# Designing a minibinder against phosphoribosyl-AMP cyclohydrolase

Our target was phosphoribosyl-AMP cyclohydrolase from Bacillus cereus, an enzyme of histidine biosynthesis. The site was a largely hydrophobic patch of strands, bordered by loops carrying polar and charged side chains.

The target sequence: MKPNFSKGLIPAIVIEEGTKDVLMLAYMNEEAYKKTLETKRTWFYSRSRQSLWNKGETSGNVQYVQSLYLDCDQDSIVVNVKQVGPACHTGEKTCFYYQII

The starting design, a helical minibinder of 75 residues: GNGYTPPELYEDAVEAIYVLLKVTDNKKQIQRVMYGFLWENFVGIYGILSEEDMKEFEALVKKVMAKIDEILANR

In silico complex, binder last:
Amino acid sequence: MKPNFSKGLIPAIVIEEGTKDVLMLAYMNEEAYKKTLETKRTWFYSRSRQSLWNKGETSGNVQYVQSLYLDCDQDSIVVNVKQVGPACHTGEKTCFYYQII
Amino acid sequence: GNGYTPPELYEDAVEAIYVLLKVTDNKKQIQRVMYGFLWENFVGIYGILSEEDMKEFEALVKKVMAKIDEILANR
Repeated sequence: MKPNFSKGLIPAIVIEEGTKDVLMLAYMNEEAYKKTLETKRTWFYSRSRQSLWNKGETSGNVQYVQSLYLDCDQDSIVVNVKQVGPACHTGEKTCFYYQII
Repeated sequence: GNGYTPPELYEDAVEAIYVLLKVTDNKKQIQRVMYGFLWENFVGIYGILSEEDMKEFEALVKKVMAKIDEILANR
């Protein structure tokens, strides 16, 4: 069973193993999905940048895939990960907050 | 730019809220994830952000946070 890429992009919800925190939401095309499976690192497709991207490639705060689930409609993906680096979630002022120290 | 616009980002954000509701109904968690989603894509549209771009981003965030409230109230 594999994701339904009939629209081209499938939402991927990233959840932290252990805590079960929802860390982020991004989108995958088929190539990003295949790279995620091959590398065990999360890969996404950015519509705004029109490119693939690997979470944490620049910052070092990578996400290691532990398990991957497809919903029963095959139109969304849940990725359970081990998050490398500080507990700085995308869009949280916590990264900015750490900088003031 | 690349043809992707803030109105399109808003529509994608609304879709993303419904996707998140598949795994959580915690408003603070939805808000945090959506803030990150908006930031990542807004930077993807504009690159280096001017002061005016930041004001536009803040307005978009406000609009999406209001939509979260609306969707949760109508469940």

All structures and effects on binding were computed, with none measured in the laboratory.

At the start, the binder's first helix laid A16, V19, L20 and V23 across target P11, I13 and L25. Its second helix added Q29, V33 and F37 over target V22, M24, L25 and Y27. Around this core, binder D12, K22 and R32 formed salt bridges, while binder N2, Y4 and N41 met the target loop around S48. Each variant was compared with the parent sequence, meaning the best design up to that point.

1. K22R+Q29I was expected to be a weaker binder. On the first helix, arginine kept lysine's salt bridges to target D71 and D75 and its hydrogen bond to target S76. On the second, isoleucine rested against target V22 as glutamine had. Such similar contacts left the loss unexplained.

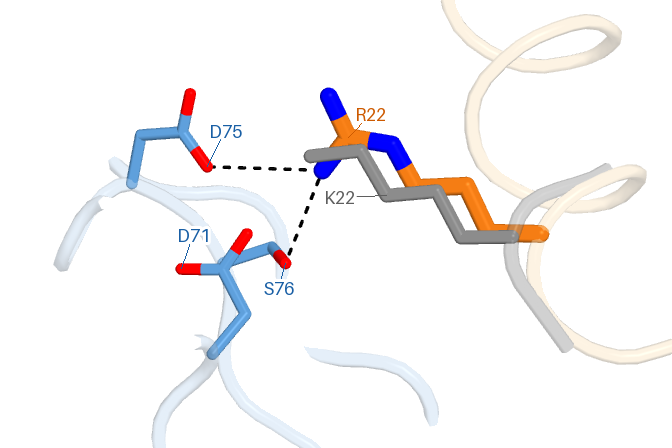
K22R is shown with target D71, D75 and S76, with the old side chain gray, the new one orange and target residues blue. Dashes in these pictures mark polar contacts in a single prediction; the discussion ignores those that don't recur across predictions.

2. E40M+M54E gave a probable predicted loss. Position 40, on the second helix, went from grazing the target to lying against its W53, and the new glutamate on the third helix paired with target K93. However, the binder shifted, and its N41 lost a hydrogen bond to target S48, which may have outweighed the additions.

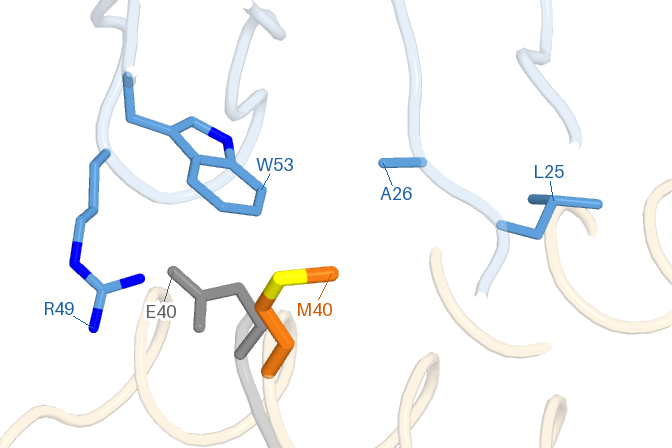
E40M is shown with target L25, A26, R49 and W53.

3. I45H left predicted binding about the same. Where isoleucine on the second helix had only brushed target S48, histidine reached target R49 and W53. The binder moved, separating its V33 from target L25 and breaking its N41 hydrogen bond, so the changes perhaps cancelled. The swap was not kept.

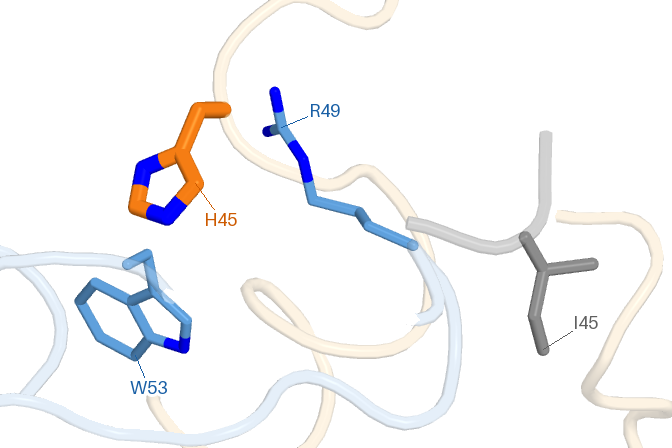
I45H appears with target R49 and W53, with the old binder laid onto the new pose.

4. With N2S+G36Q, the prediction hardly moved, and the parent sequence stayed. Near the binder's N terminus, serine still touched target Q50 but lacked asparagine's hydrogen bonds. On the second helix, glutamine reached target C95, where glycine had offered almost no contact.

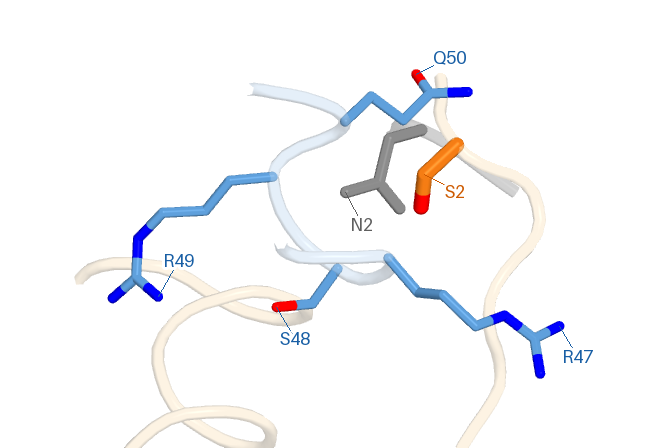
N2S is drawn with target R47, S48, R49 and Q50.

5. V33I+F37L brought a predicted loss. On the second helix, the larger isoleucine added target L23 to its neighbours, while leucine gave up the aromatic ring's contact with target Y27. The pose shifted, and binder A16 and V19 came off target L25. Reshaping one helix seemed to have unseated the other.

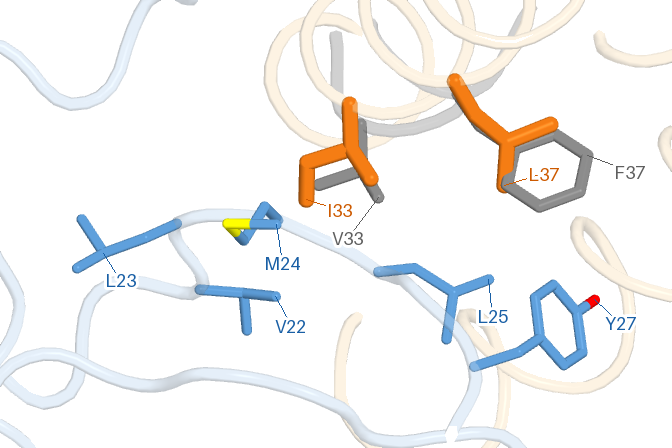
V33I+F37L is shown with target V22, L23, M24, L25 and Y27.

6. G44A+I45H was expected to bind more weakly. Histidine hydrogen-bonded to the backbone of target S48, and alanine, like glycine, scarcely met that loop. Binder A16 and V19 again left target L25. Since I45H alone had been neutral, the added methyl at position 44 was the likelier problem, at least beside histidine.

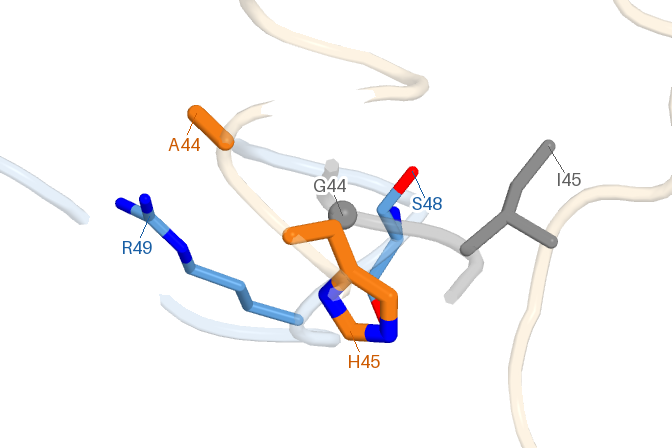
G44A+I45H appears with target S48 and R49, with the old binder overlaid on the new pose.

7. For V19L+L20V, the result was a predicted loss. Both first-helix positions still touched target L25, but position 19 lost target I13, and binder D12 and K22 lost their salt bridges as the pose moved. Both side chains remained hydrophobic, which suggested that shape mattered here too.

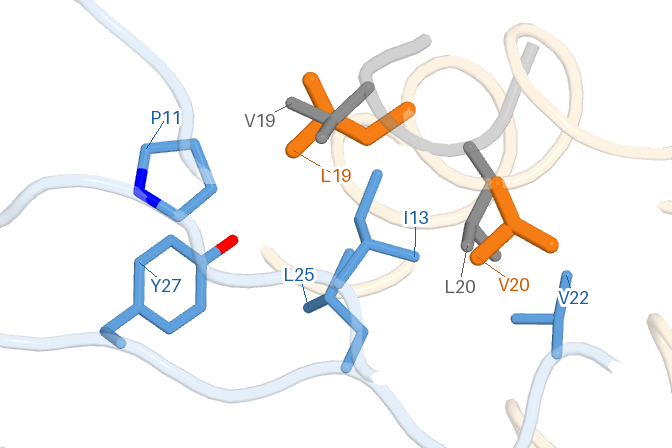
V19L+L20V is drawn with target P11, I13, V22, L25 and Y27.

8. N2Q+G36H was expected to bind about as well as the parent sequence and was not adopted. Histidine reached target M24 and C88, which glycine had not, while glutamine lost asparagine's hydrogen bonds to target S48 and Q50. As in variant 4, trading contacts between these positions brought no clear benefit.

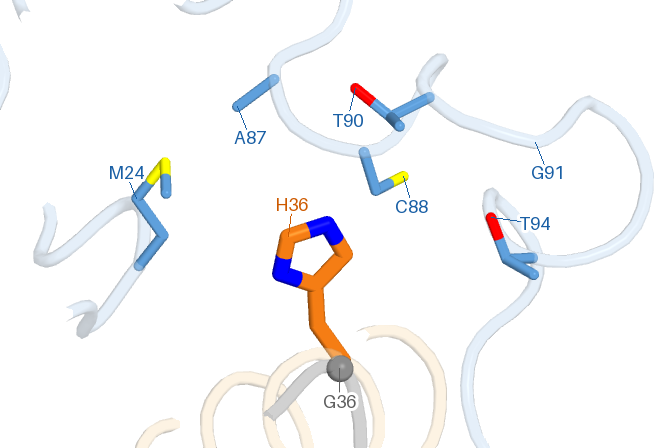
G36H is shown with target M24, A87, C88, T90, G91 and T94.

9. Y18N+I48V produced a slight predicted gain and became the parent sequence. Neither binder position, 18 on the first helix or 48 in a loop, held a consistent contact with the target before or after. The contacts therefore offered no explanation, and neither swap could be credited alone.

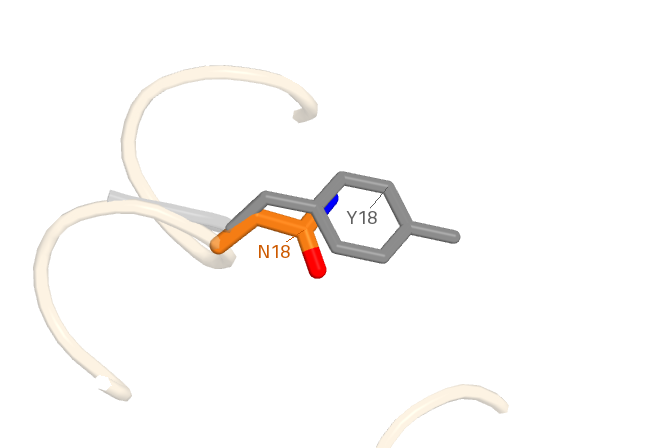
Y18N is shown with no target residue close enough to draw.

10. V23E+G44N was expected to be a much weaker binder. Glutamate kept valine's contact with target I13 and added target V78, while asparagine gained a hydrogen bond to target S48 that glycine lacked. Placing a charge among hydrophobic side chains was plausibly costly, although replacing binder G44 was already suspect from variant 6.

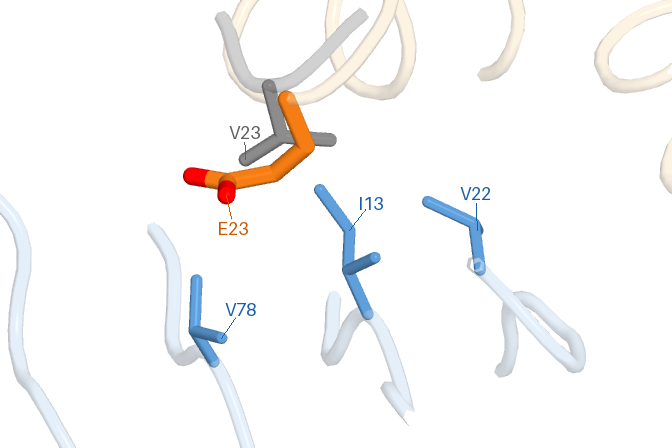
V23E appears with target I13, V22 and V78.

11. V19T+N26S gave a predicted gain, and both swaps were carried forward. Threonine, branched like valine but with a hydroxyl replacing one methyl, touched the same target residues, P11, I13 and L25. Binder loop position 26 had no lasting contact either way. The similar shape may have preserved the fit, but the contacts did not explain the improvement.

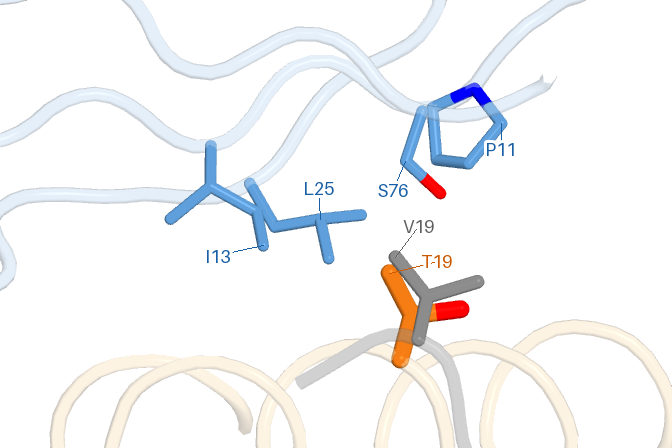
V19T is drawn with target P11, I13, L25 and S76.

12. L20S on its own caused a large predicted loss. Leucine had rested on target L25 in the hydrophobic core, and with serine the binder could no longer be placed reliably. A small polar side chain presumably could not replace that nonpolar anchor on the first helix.

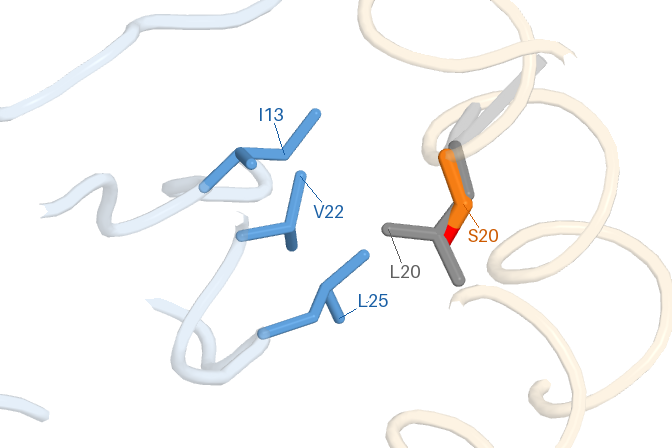
L20S is shown with target I13, V22 and L25.

13. N2T+A16I was expected to bind far more weakly. Threonine lost asparagine's hold on target S48 and Q50. Isoleucine touched target L25 as alanine had, but binder T19 lost that contact, and binder E40 lost a salt bridge to target R49. Crowding beneath the first helix was one possible cause.

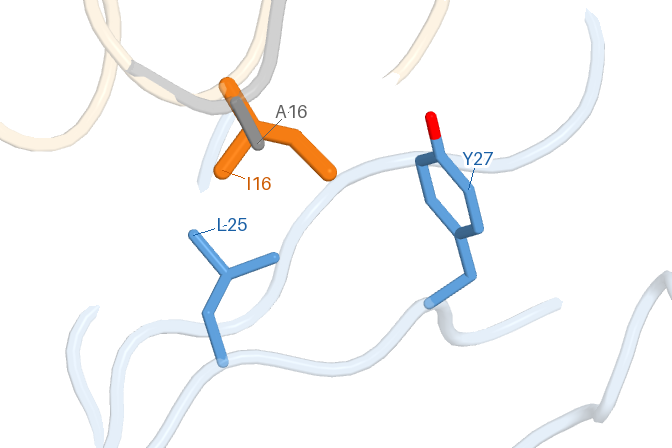
A16I appears with target L25 and Y27.

14. From Q29N+W39R came a predicted loss. The shorter asparagine no longer reached target V22, and arginine found no stable partner where tryptophan had lain against target H89. Both swaps removed packing from the second helix, so either could have been responsible.

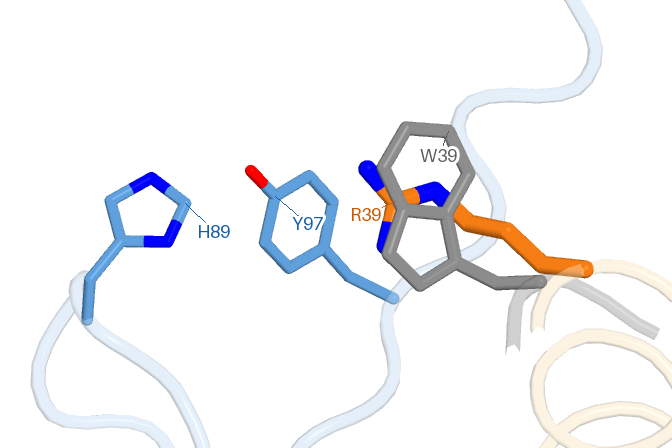
W39R is drawn with target H89 and Y97.

15. A16Y led to a large predicted loss. Tyrosine spread beyond alanine's contact with target L25 to target P11 and Y27, yet binder T19 and E40 lost the same contacts as in variant 13. This single swap strengthened the inference that position 16 had to stay small for its neighbours to seat properly.

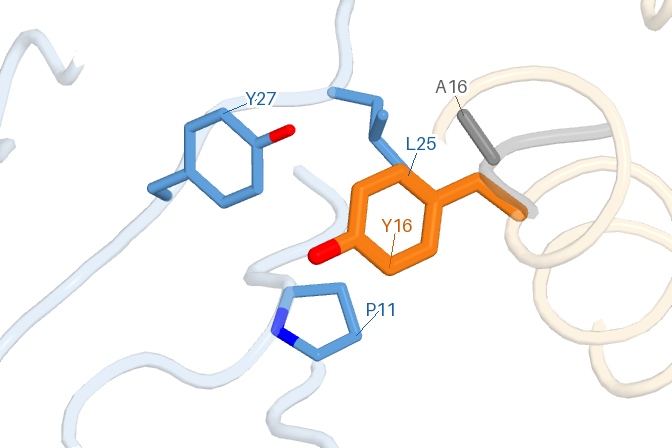
A16Y is shown with target P11, L25 and Y27.

16. W39F+K62L made little predicted difference, so the parent sequence stood. Phenylalanine leaned on target T94 in place of H89, and position 62 on the third helix stayed out of the interface. Taken with variant 14, this hinted that a ring at position 39 was useful but need not be tryptophan's.

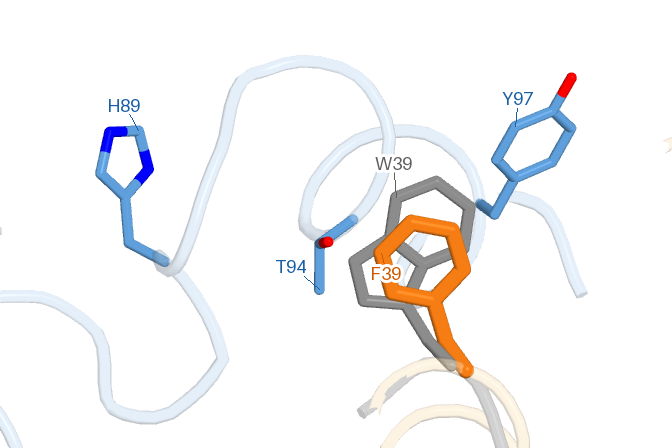
W39F appears with target H89, T94 and Y97.

17. Q29K+I45T was expected to be a far weaker binder. Lysine exchanged glutamine's packing against target V22 for a salt bridge with target D21. Threonine, like isoleucine, only skimmed target S48, but binder N41 lost its hydrogen bond there. The new charge pair apparently could not make up for what was disturbed.

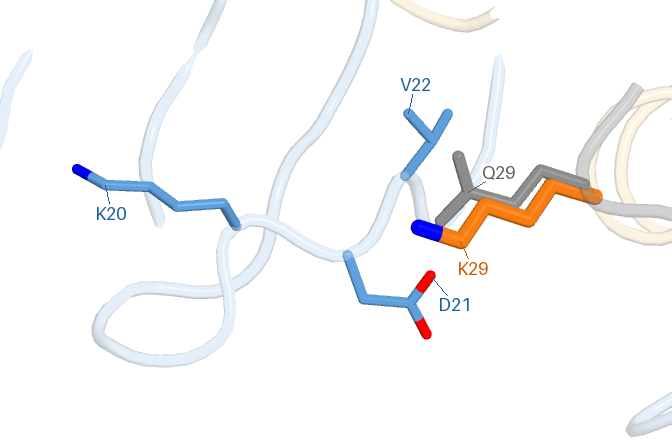
Q29K is drawn with target K20, D21 and V22.

18. T19I+M65Y resulted in a predicted loss. Isoleucine retained threonine's contacts with target P11, I13 and L25, while tyrosine brought the third helix just within reach of target I100. The contacts gave no clear cause, though a larger residue at position 19 had also accompanied the loss in variant 7.

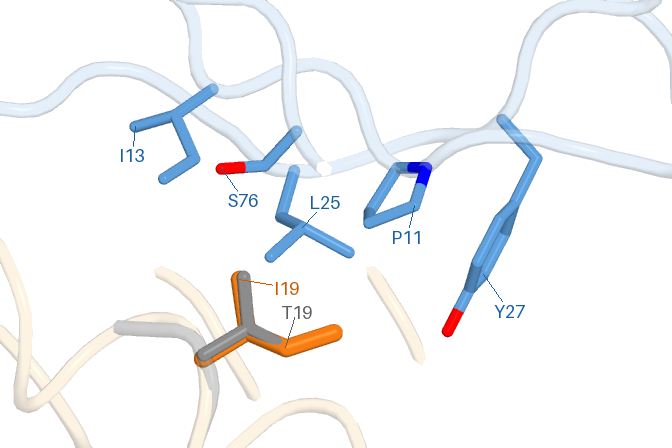
T19I is shown with target P11, I13, L25, Y27 and S76.

19. N41E was expected to be a stronger binder and was kept. From the second helix, asparagine had engaged only target S48. Glutamate hydrogen-bonded to both S46 and S48 of the target, including the S48 backbone. The pose shifted, bringing binder D12 and E15 into hydrogen bonds with target Y27. The longer reach and the carboxylate likely suited this cluster of hydrogen-bond donors.

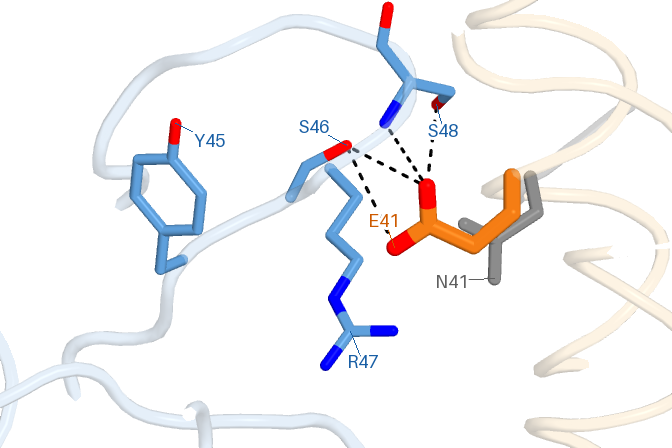
N41E appears with target Y45, S46, R47 and S48.

The best design overall therefore carried Y18N+V19T+N26S+N41E+I48V. It was expected to be a much stronger binder than the starting design, and its interface was modelled with confidence.

The final sequence: GNGYTPPELYEDAVEAINTLLKVTDSKKQIQRVMYGFLWEEFVGIYGVLSEEDMKEFEALVKKVMAKIDEILANR

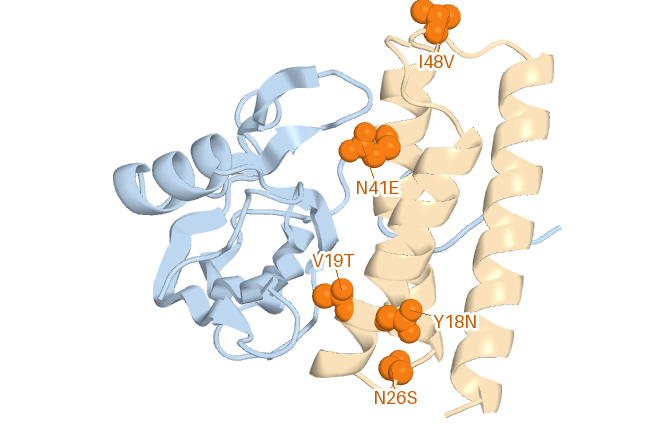
The whole final complex is shown with the target pale blue, the binder pale orange and side chains that differ from the start as orange spheres.

So what did this target want from a binder? The predictions favored a closely fitted, mostly hydrophobic surface over target P11, I13, V22, M24, L25 and Y27. The clearest requirements, each backed by a single swap, were a small residue at binder position 16 and a hydrophobic one, leucine, at 20. Paired swaps gave more tentative support to the binder's compact T19, nonpolar V23 and V33, aromatic F37, a ring at 39, and keeping Q29 and G44.

At the rim, the predictions favored glutamate at binder position 41, facing target S46 and S48. The final model also paired binder D12, K22 and E40 with target R47, D71 and R49, respectively.

The changes to avoid were bulk at binder position 16, a small polar residue at 20 and, less certainly, a larger residue at 19 or a charge at 23. New contacts alone were a poor guide, since several variants gained them while losing contacts elsewhere and were expected to bind more weakly.